# Mutating an antibody Fv against the RQC P-site tRNA stabilizing factor

The starting design was an antibody Fv that sat across strands, loops and a short helix of its target, the RQC P-site tRNA stabilizing factor.

Target: MRVDKFLNVVNITKRRAISEDMCKSGVVGINGVIVKASKEVKVDDIITLHFTEYTQKYKVLALPSTKSIPKNAQNEYVVKL

Starting design: VH: EVKLLESGPGLVAPSESLSITCTISGFSLKDAHISWIRQPPGKGLEWLGVIHIGGSTSFNSLFKSRLSITRDNSKSQVFLEMDSLQTDDTAMYYCAKGYGSAFLLYWGQGTSVTVSS VL: EIVMTQSPKFMSTSIGDRVNITCKATQNVDKLVTWYQQKPGQSPQALIFLASERYTGVPARFTGSGSGTDFTLTINNVKSEDLADYFCLQGFSSPRTFGSGTKLEIK

The predicted pose of the binder on its target:
């Protein structure tokens, strides 16, 4: 699953366009490497979001097989570090 | 209330196969990861593997050639199969749930398996 | 595979003491460490996850610290019910690996 889609499907971003813009701006990393929106996410990856004022890391626990997940199911897919 | 309960054969002869069932309640198995861990008598814990939400599996390389983990979501059951048992496979066997396989927060009570001729 | 070196293997202590148990990872595991208590004849019980977060119902005298490779479980004001084996687990990479354990005895 592409990282831009993953961030949206697991409810880290509200819209996929936001995830794509973050990747284009060079603020999305996987395992310490800045990535393009098309980069595939794997289980156990560390995703880093580099905001202006802080950095947020997520551990990927599972890849969703659906277009969306319930908000209360987020912890089955990612955990905030 | 999240609960996990292991059920196994108790005694297995050397070179034979082990089959253990983990029955879960208090959550939907289709939305969960289930890990298997064992503990030889008087020894530490060994992580065996996990079945993920989507049905994919990951195994400890030490056991990979002998292990299979499957699930039946409609029965709320996960199955551990291990082939070619030897006496050093004698252990308490546990299933556990947490967030993916990274955290093991809820454990079953365990089922004892003795491998003896 | 990541090796978790746990020490001490054995500790004898008195009620009221402060105890430190350490786990050292062979490589960076971020904060993805869980600590367990296993009382005699019981299955493991989670104490601390994400290196420092107490699990539900765990007394405040149990604390966890560390990040990266070095992690510590601290038991303040040890009580008789703390007689147990203690284990760490790294959840950073597959296979998940446990420390070898620490047996805590109370004098």
């Amino acid at each position: 699953m592409r990282v831009d889609k993953f961030l949206n499907v697991v409810n880290i971003t509200k819209r996929r366009a936001i995830s794509e813009d973050m990747c284009k701006s060079g603020v999305v990393g996987i395992n310490g490497v800045i990535v393009k929106a098309s980069k595939e996410v794997k289980v156990d990856d560390i995703i880093t979001l580099h905001f202006t004022e802080y950095t947020q890391k997520y551990k990927v626990l599972a890849l969703p097989s659906t277009k969306s997940i319930p908000k209360n199911a987020q912890n089955e897919y990612v955990v905030k570090l | 209330e999240v609960k996990l309960l292991e059920s196994g054969p108790g005694l297995v002869a050397p070179s034979e196969s082990l089959s253990i069932t983990c029955t879960i309640s208090g959550f939907s198995l289709k939305d969960a990861h289930i890990s298997w861990i064992r503990q030889p008598p008087g020894k530490g814990l060994e992580w065996l593997g996990v079945i993920h939400i989507g049905g994919s599996t990951s195994f400890n390389s030490l056991f990979k050639s002998r292990l299979s983990i499957t699930r039946d979501n409609s029965k709320s059951q996960v199955f551990l199969e291990m082939d070619s048992l030897q006496t050093d496979d004698t252990a308490m066997y546990y299933c556990a749930k947490g967030y993916g396989s990274a955290f093991l927060l809820y454990w079953g009570q365990g089922t004892s398996v003795t491998v003896s001729s | 595979e990541i090796v978790m070196t746990q020490s001490p293997k054995f500790m004898s202590t008195s009620i009221g003491d402060r105890v430190n148990i350490t786990c050292k990872a062979t490589q960076n595991v971020d904060k993805l460490v869980t600590w367990y208590q296993q009382k005699p004849g019981q299955s493991p019980q989670a104490l601390i996850f994400l290196a420092s977060e107490r699990y539900t119902g765990v007394p405040a005298r149990f604390t966890g610290s560390g990040s990266g490779t070095d992690f510590t479980l601290t038991i303040n004001n040890v009580k008789s019910e703390d007689l147990a084996d203690y284990f760490c687990l790294q959840g950073f990479s597959s296979p998940r690996t446990f420390g070898s354990g620490t047996k805590l005895e109370i004098k």

Numbering is sequential along each chain; binder residues are marked heavy or light, and unmarked residues belong to the target. All structures, and all gains, losses and ties in binding, were computed rather than measured.

The heavy chain covered the helix. Heavy I53 lay against E76 and Y77, heavy Y99 met N75, and heavy K97 formed a salt bridge with E76. Heavy H33 touched A62 and hydrogen-bonded to the E76 backbone, while heavy F103 rested on V79.

Light D30 paired with K57, and light R96 with D44. Light L32 leaned on K59 and L81, and light F92 covered I46 while hydrogen-bonding through its backbone to K59. Each variant was made from, and compared with, the best design so far, called the reference.

## Heavy I53L and G98L

The first variant changed heavy I to L at position 53, against E76 and Y77, and G to L at position 98, which grazed E76. With these in place, the binder was predicted to fall far below the reference. No reliable pose emerged, so contacts could not explain the loss.

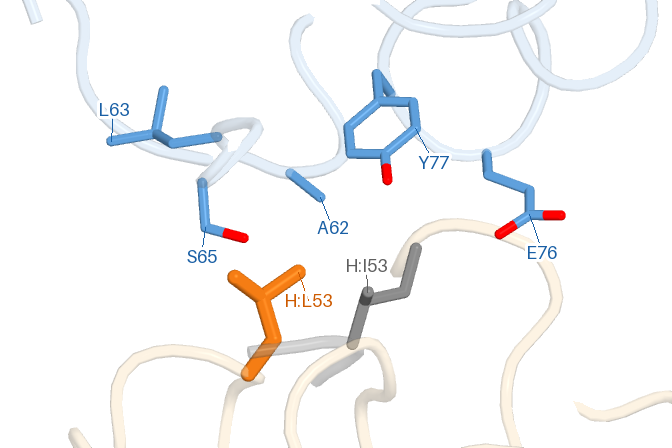
Heavy I53L near target A62, L63, S65, E76 and Y77, with the old side chain gray, the new one orange and target residues blue. Only one of the repeated predictions is pictured each time, with dashes for its possible hydrogen bonds; the text goes by what most predictions agree on, which may be fewer bonds.

## Heavy D31G and light F92D

Heavy D to G at position 31, which brushed E76, accompanied light F to D at position 92, over I46. Following these mutations, the complex showed about the same predicted binding, and the reference stayed. Light D92 lost I46 but kept the backbone hydrogen bond and added a salt bridge to K59, while light K31 gained L81. The new contacts may have offset the lost hydrophobic one.

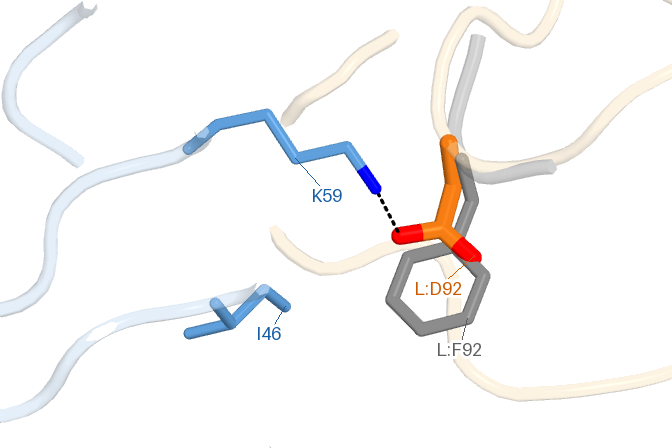
Light F92D beside target I46 and K59.

## Heavy G100L and light G91L, F92W and R96K

Heavy G to L at position 100, bordering L61, joined three light mutations: G to L at position 91, bordering K59; F to W at position 92, on I46; and R to K at position 96, the partner of D44. Swapping these in left a weaker predicted binder. It could not be placed with confidence, and no single mutation could be blamed.

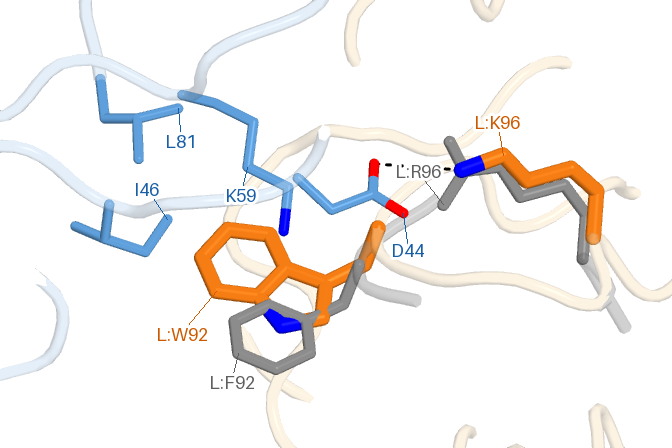
Light F92W and R96K with target D44, I46, K59 and L81.

## Heavy Y99L and S101D

Heavy Y to L at position 99, against N75, came with S to D at position 101, which had no steady contact. Their computed effect was to strengthen binding, and the variant became the reference. Heavy L99 still met N75, suggesting that the ring was dispensable. However, heavy D101 sat near the like-charged D44 and heavy F103 lost V79, so the contacts did not explain the gain.

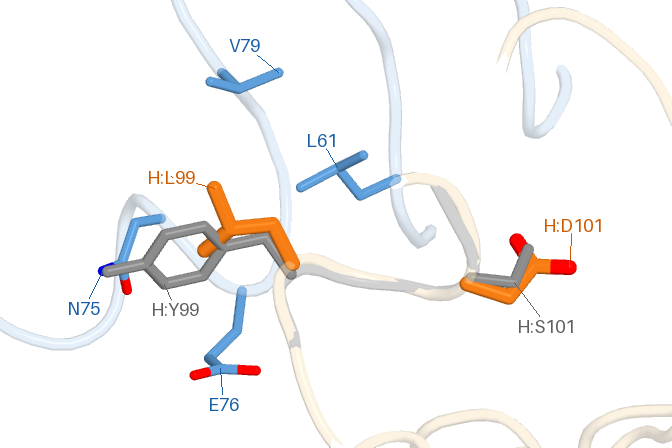
Heavy Y99L and S101D with target L61, N75, E76 and V79.

## Light D30N, F92I, S93N and S94N

The light chain took D to N at position 30, the partner of K57; F to I at position 92, on I46; and S to N at positions 93 and 94, both skimming D44. So altered, the binder greatly underperformed the reference in the prediction and had no dependable pose. Removing the charge opposite K57 was one possible cause.

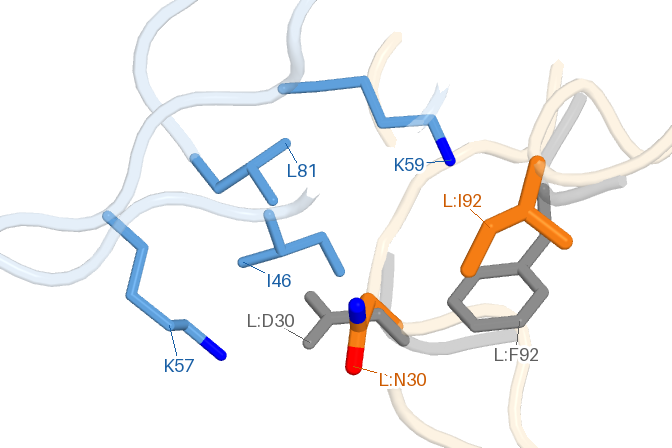
Light F92I and D30N, laid onto the reference pose, with target I46, K57, K59 and L81.

## Heavy G100P

Heavy G to P at position 100 replaced a glycine that only grazed L61. Following this mutation, predicted binding was severely impaired, with no trustworthy pose. Glycine takes little room and permits unusual backbone angles; the loop probably relied on one or both properties.

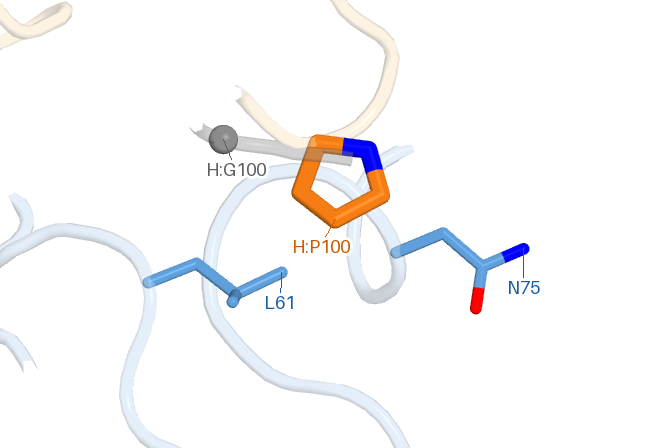
Heavy G100P near target L61 and N75.

## Light L32Y, G91S, F92I and S93R

This variant combined light L to Y at position 32, on K59 and L81; G to S at position 91, near D44 and K59; F to I at position 92, on I46; and S to R at position 93, near D44. The swaps left a much weaker predicted binder with no settled pose. Three side chains grew, so crowding was plausible but unproven.

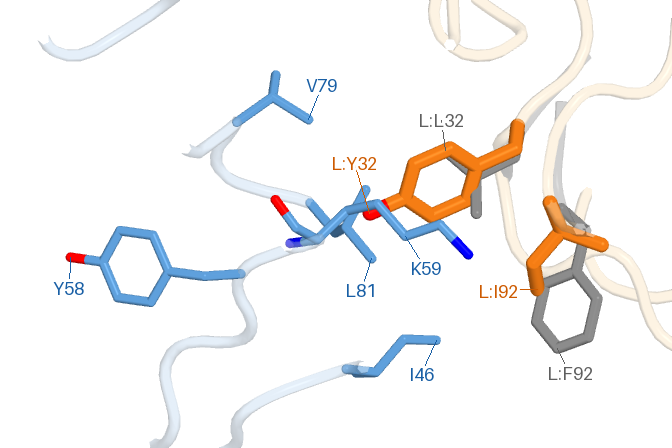
Light L32Y and F92I, laid onto the reference pose, with target I46, Y58, K59, V79 and L81.

## Heavy K97Y and G98W

Heavy K to Y at position 97, the salt-bridge partner of E76, was paired with G to W at position 98, which brushed the same residue. Their modelled effect was to weaken binding sharply. No reliable pose remained, and either the lost charge or the added bulk could have been responsible.

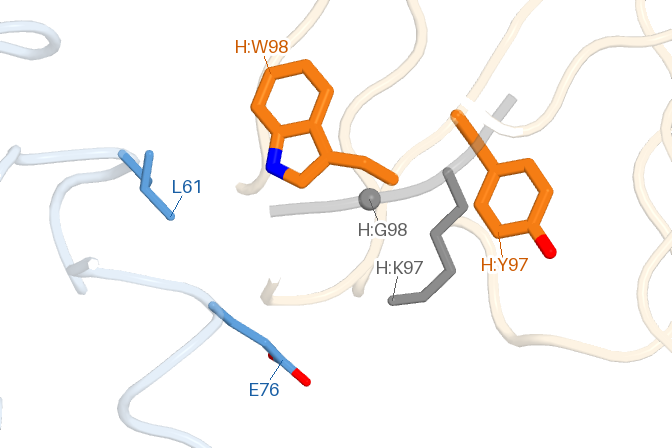
Heavy G98W and K97Y near target L61 and E76.

## Light F92W

Light F to W at position 92 enlarged the ring over I46. With tryptophan in place, the binder was predicted to underperform the reference. Light W92 kept I46 and the backbone hydrogen bond and also pressed on K59. Light L50 gained V79 while light L32 lost L81, suggesting that the larger ring disturbed neighbouring packing.

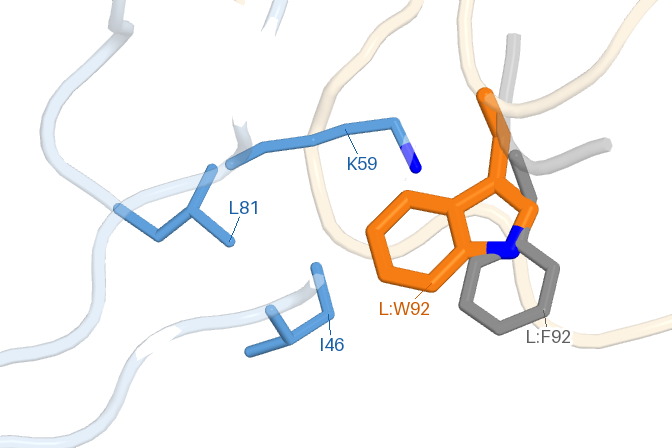
Light F92W with target I46, K59 and L81.

## Heavy H52R

Heavy H to R at position 52 replaced a residue in faint contact with L61. Following this mutation, the complex showed improved predicted binding, and the variant became the reference. Heavy R52 lay against V43. Arginine has a long, partly aliphatic side chain, which probably reached a nonpolar surface that histidine could not.

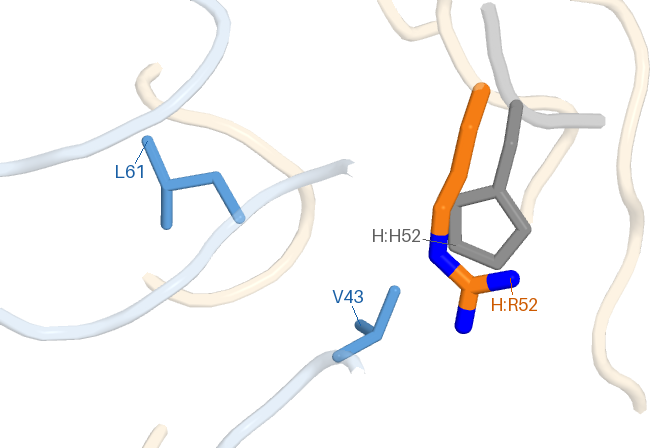
Heavy H52R with target V43 and L61.

## Heavy A32L and L99F, light G91A and S94Y

The heavy mutations were A to L at position 32, near E76, and L to F at position 99, now skimming L61, N75 and V79. The light mutations were G to A at position 91, near K59, and S to Y at position 94, near D44. Swapping them in left a far weaker predicted binder.

Heavy L32 found no steady partner and heavy F99 lost touch with V79. New contacts, including light Y94 against D44, did not compensate, perhaps because four larger side chains strained the fit.

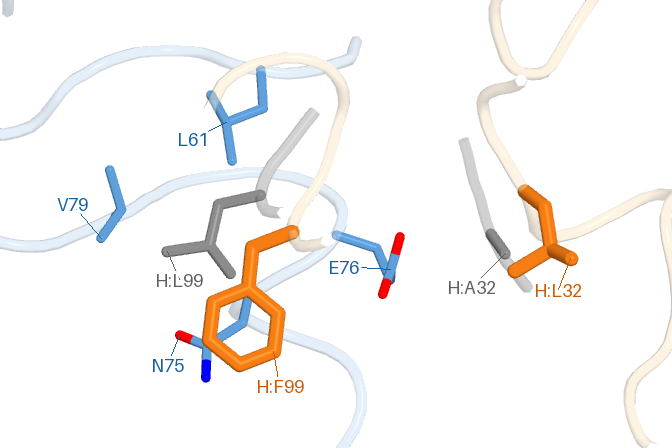
Heavy L99F and A32L with target L61, N75, E76 and V79.

## Light F92Y and R96K

Light F to Y at position 92, on I46, accompanied R to K at position 96, which bridged to D44 near K59. Their predicted effect was to weaken binding greatly. Light Y92 preserved the old contacts, whereas light K96 lost the salt bridge and stayed near the positive K59. Lysine was thus the likelier cause, although it was not tested alone.

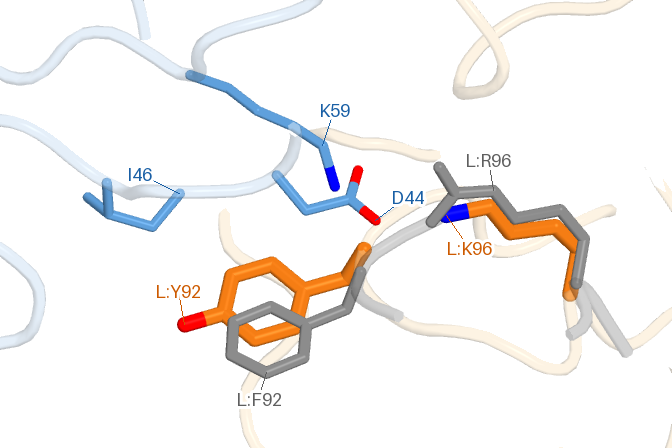
Light F92Y and R96K with target D44, I46 and K59.

## Heavy H33S

Heavy H to S at position 33 replaced a hydrogen-bond partner of the E76 backbone. With serine in place, the binder was predicted to outperform the reference and succeeded it. Heavy S33 made no steady contact, but heavy K97 recovered its lapsed salt bridge to E76, and heavy D101 no longer sat near D44. The benefit was probably indirect and electrostatic.

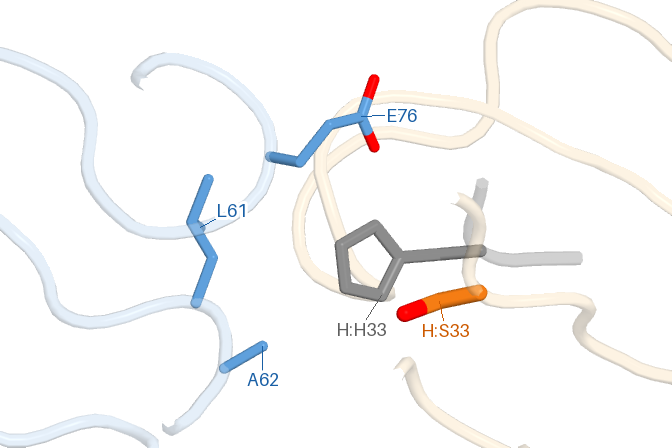
Heavy H33S with target L61, A62 and E76.

## Heavy D31E, L99S and G100Y, light D30Y

The heavy chain took D to E at position 31, near E76; L to S at position 99, on N75; and G to Y at position 100, near L61. Light D to Y at position 30 replaced the partner of K57. Afterwards, the complex showed greatly impaired predicted binding.

Heavy Y100 took over N75 from heavy position 99, and light Y30 met L81, but the salt bridges to K57 and E76 disappeared. The new packing apparently could not replace them.

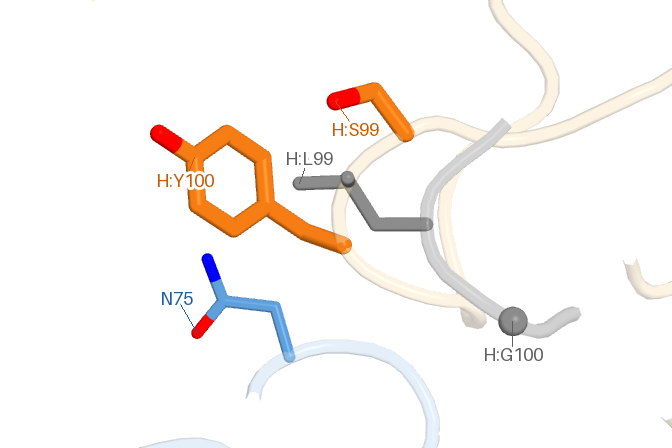
Heavy G100Y and L99S near target N75, with the old binder laid onto the new pose.

## Heavy A32T, S33H, T57K and A102V

Heavy A to T at position 32 and A to V at position 102 altered residues grazing E76 and L61, respectively. Heavy S to H at position 33 and T to K at position 57 altered residues without steady contacts. Swapping in all four left a stronger predicted binder, the new reference.

Heavy V102 nestled against K59 and L61, heavy F103 regained V79, and the restored heavy H33 hydrogen-bonded to both the backbone and side chain of E76. Heavy T32 and K57 added no contacts. The closer fit plausibly outweighed renewed like-charge pairs at D44 and K59, but no mutation could be credited alone.

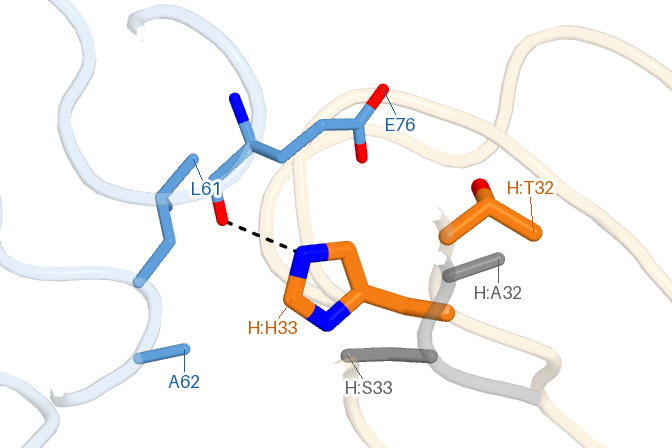
Heavy S33H and A32T with target L61, A62 and E76.

## Heavy G100L

Heavy G to L at position 100, beside L61, was now made alone. Its computed effect was to weaken binding drastically, leaving no credible pose. As with proline, the loop seemed to need the small size or flexibility of glycine.

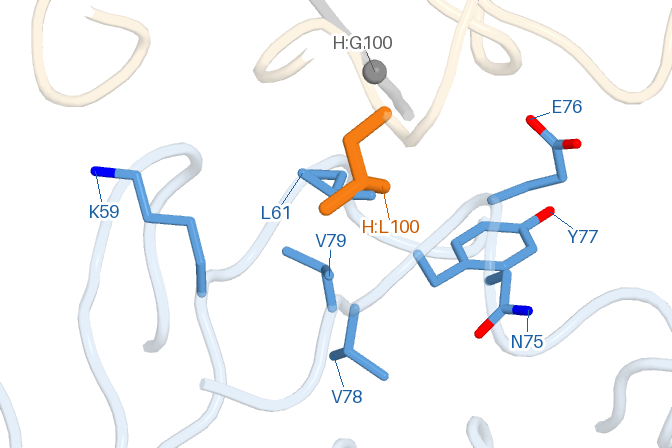
Heavy G100L, laid onto the reference pose, with target residues including L61, N75 and V79.

## Heavy L99I and light R96K

Heavy L to I at position 99, skimming L61, N75 and V79, joined light R to K at position 96, the partner of D44. With both in place, the binder fell far short of the reference in the prediction. Heavy I99 met N75, but light K96 had no steady contact, and heavy V102 and F103 lost K59 and V79, respectively. Lysine may have lacked the reach and forked hydrogen-bonding tip of arginine.

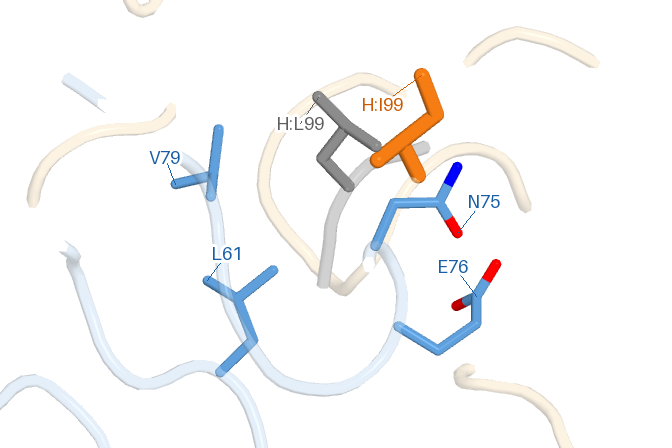
Heavy L99I with target L61, N75, E76 and V79.

## Light S94D

Light S to D at position 94 changed a residue that brushed D44. Following this mutation, predicted binding was severely impaired, and the pose was uncertain. Repulsion between the new carboxylate and D44 was a likely reason.

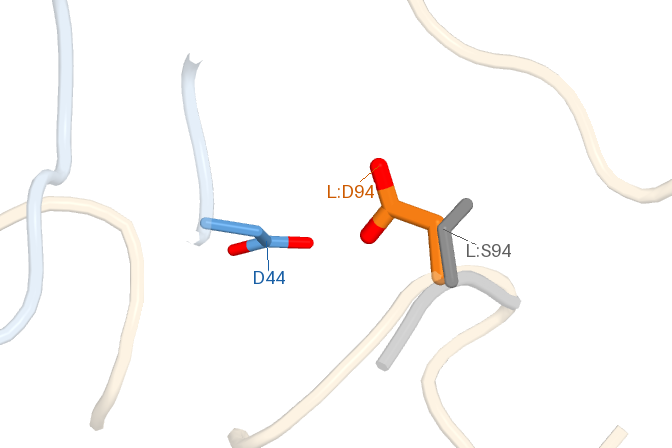
Light S94D, laid onto the reference pose, near target D44.

## The final design and what the target favored

The best design, predicted to bind far better than the start, carried six heavy mutations: A to T at position 32, H to R at 52, T to K at 57, Y to L at 99, S to D at 101 and A to V at 102. Heavy position 33 had returned to histidine, and the light chain was unchanged.

Final design: VH: EVKLLESGPGLVAPSESLSITCTISGFSLKDTHISWIRQPPGKGLEWLGVIRIGGSKSFNSLFKSRLSITRDNSKSQVFLEMDSLQTDDTAMYYCAKGLGDVFLLYWGQGTSVTVSS VL: EIVMTQSPKFMSTSIGDRVNITCKATQNVDKLVTWYQQKPGQSPQALIFLASERYTGVPARFTGSGSGTDFTLTINNVKSEDLADYFCLQGFSSPRTFGSGTKLEIK

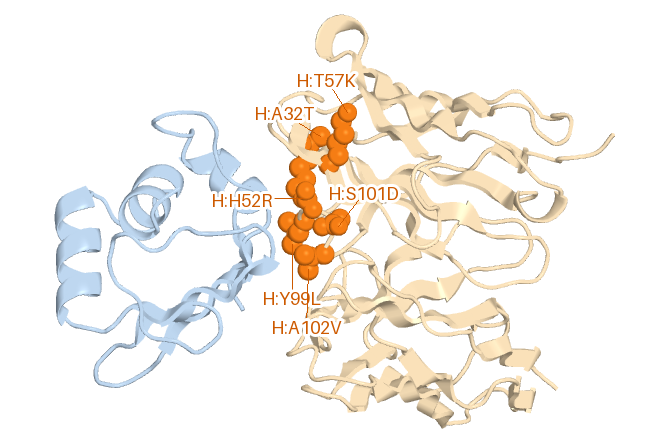
The final complex, with the target pale blue, the binder pale orange and side chains that differ from the start as orange spheres.

The predictions favored three complementary charges: light D30 for K57, heavy K97 for E76, and arginine at light position 96 for D44. They also favored nonpolar packing by heavy I53, V102 and F103 and light L32 and F92, although aspartate at light position 92 was tolerated in one pairing. A long side chain at heavy position 52 reached V43, while the value of heavy H33 at E76 appeared to depend on its neighbours.

The predictions argued most directly against replacing heavy G100, putting an acid at light position 94, or enlarging light F92 to tryptophan. Variants that replaced heavy G98, light G91 or any of the three charges also fared poorly, though always with other mutations present.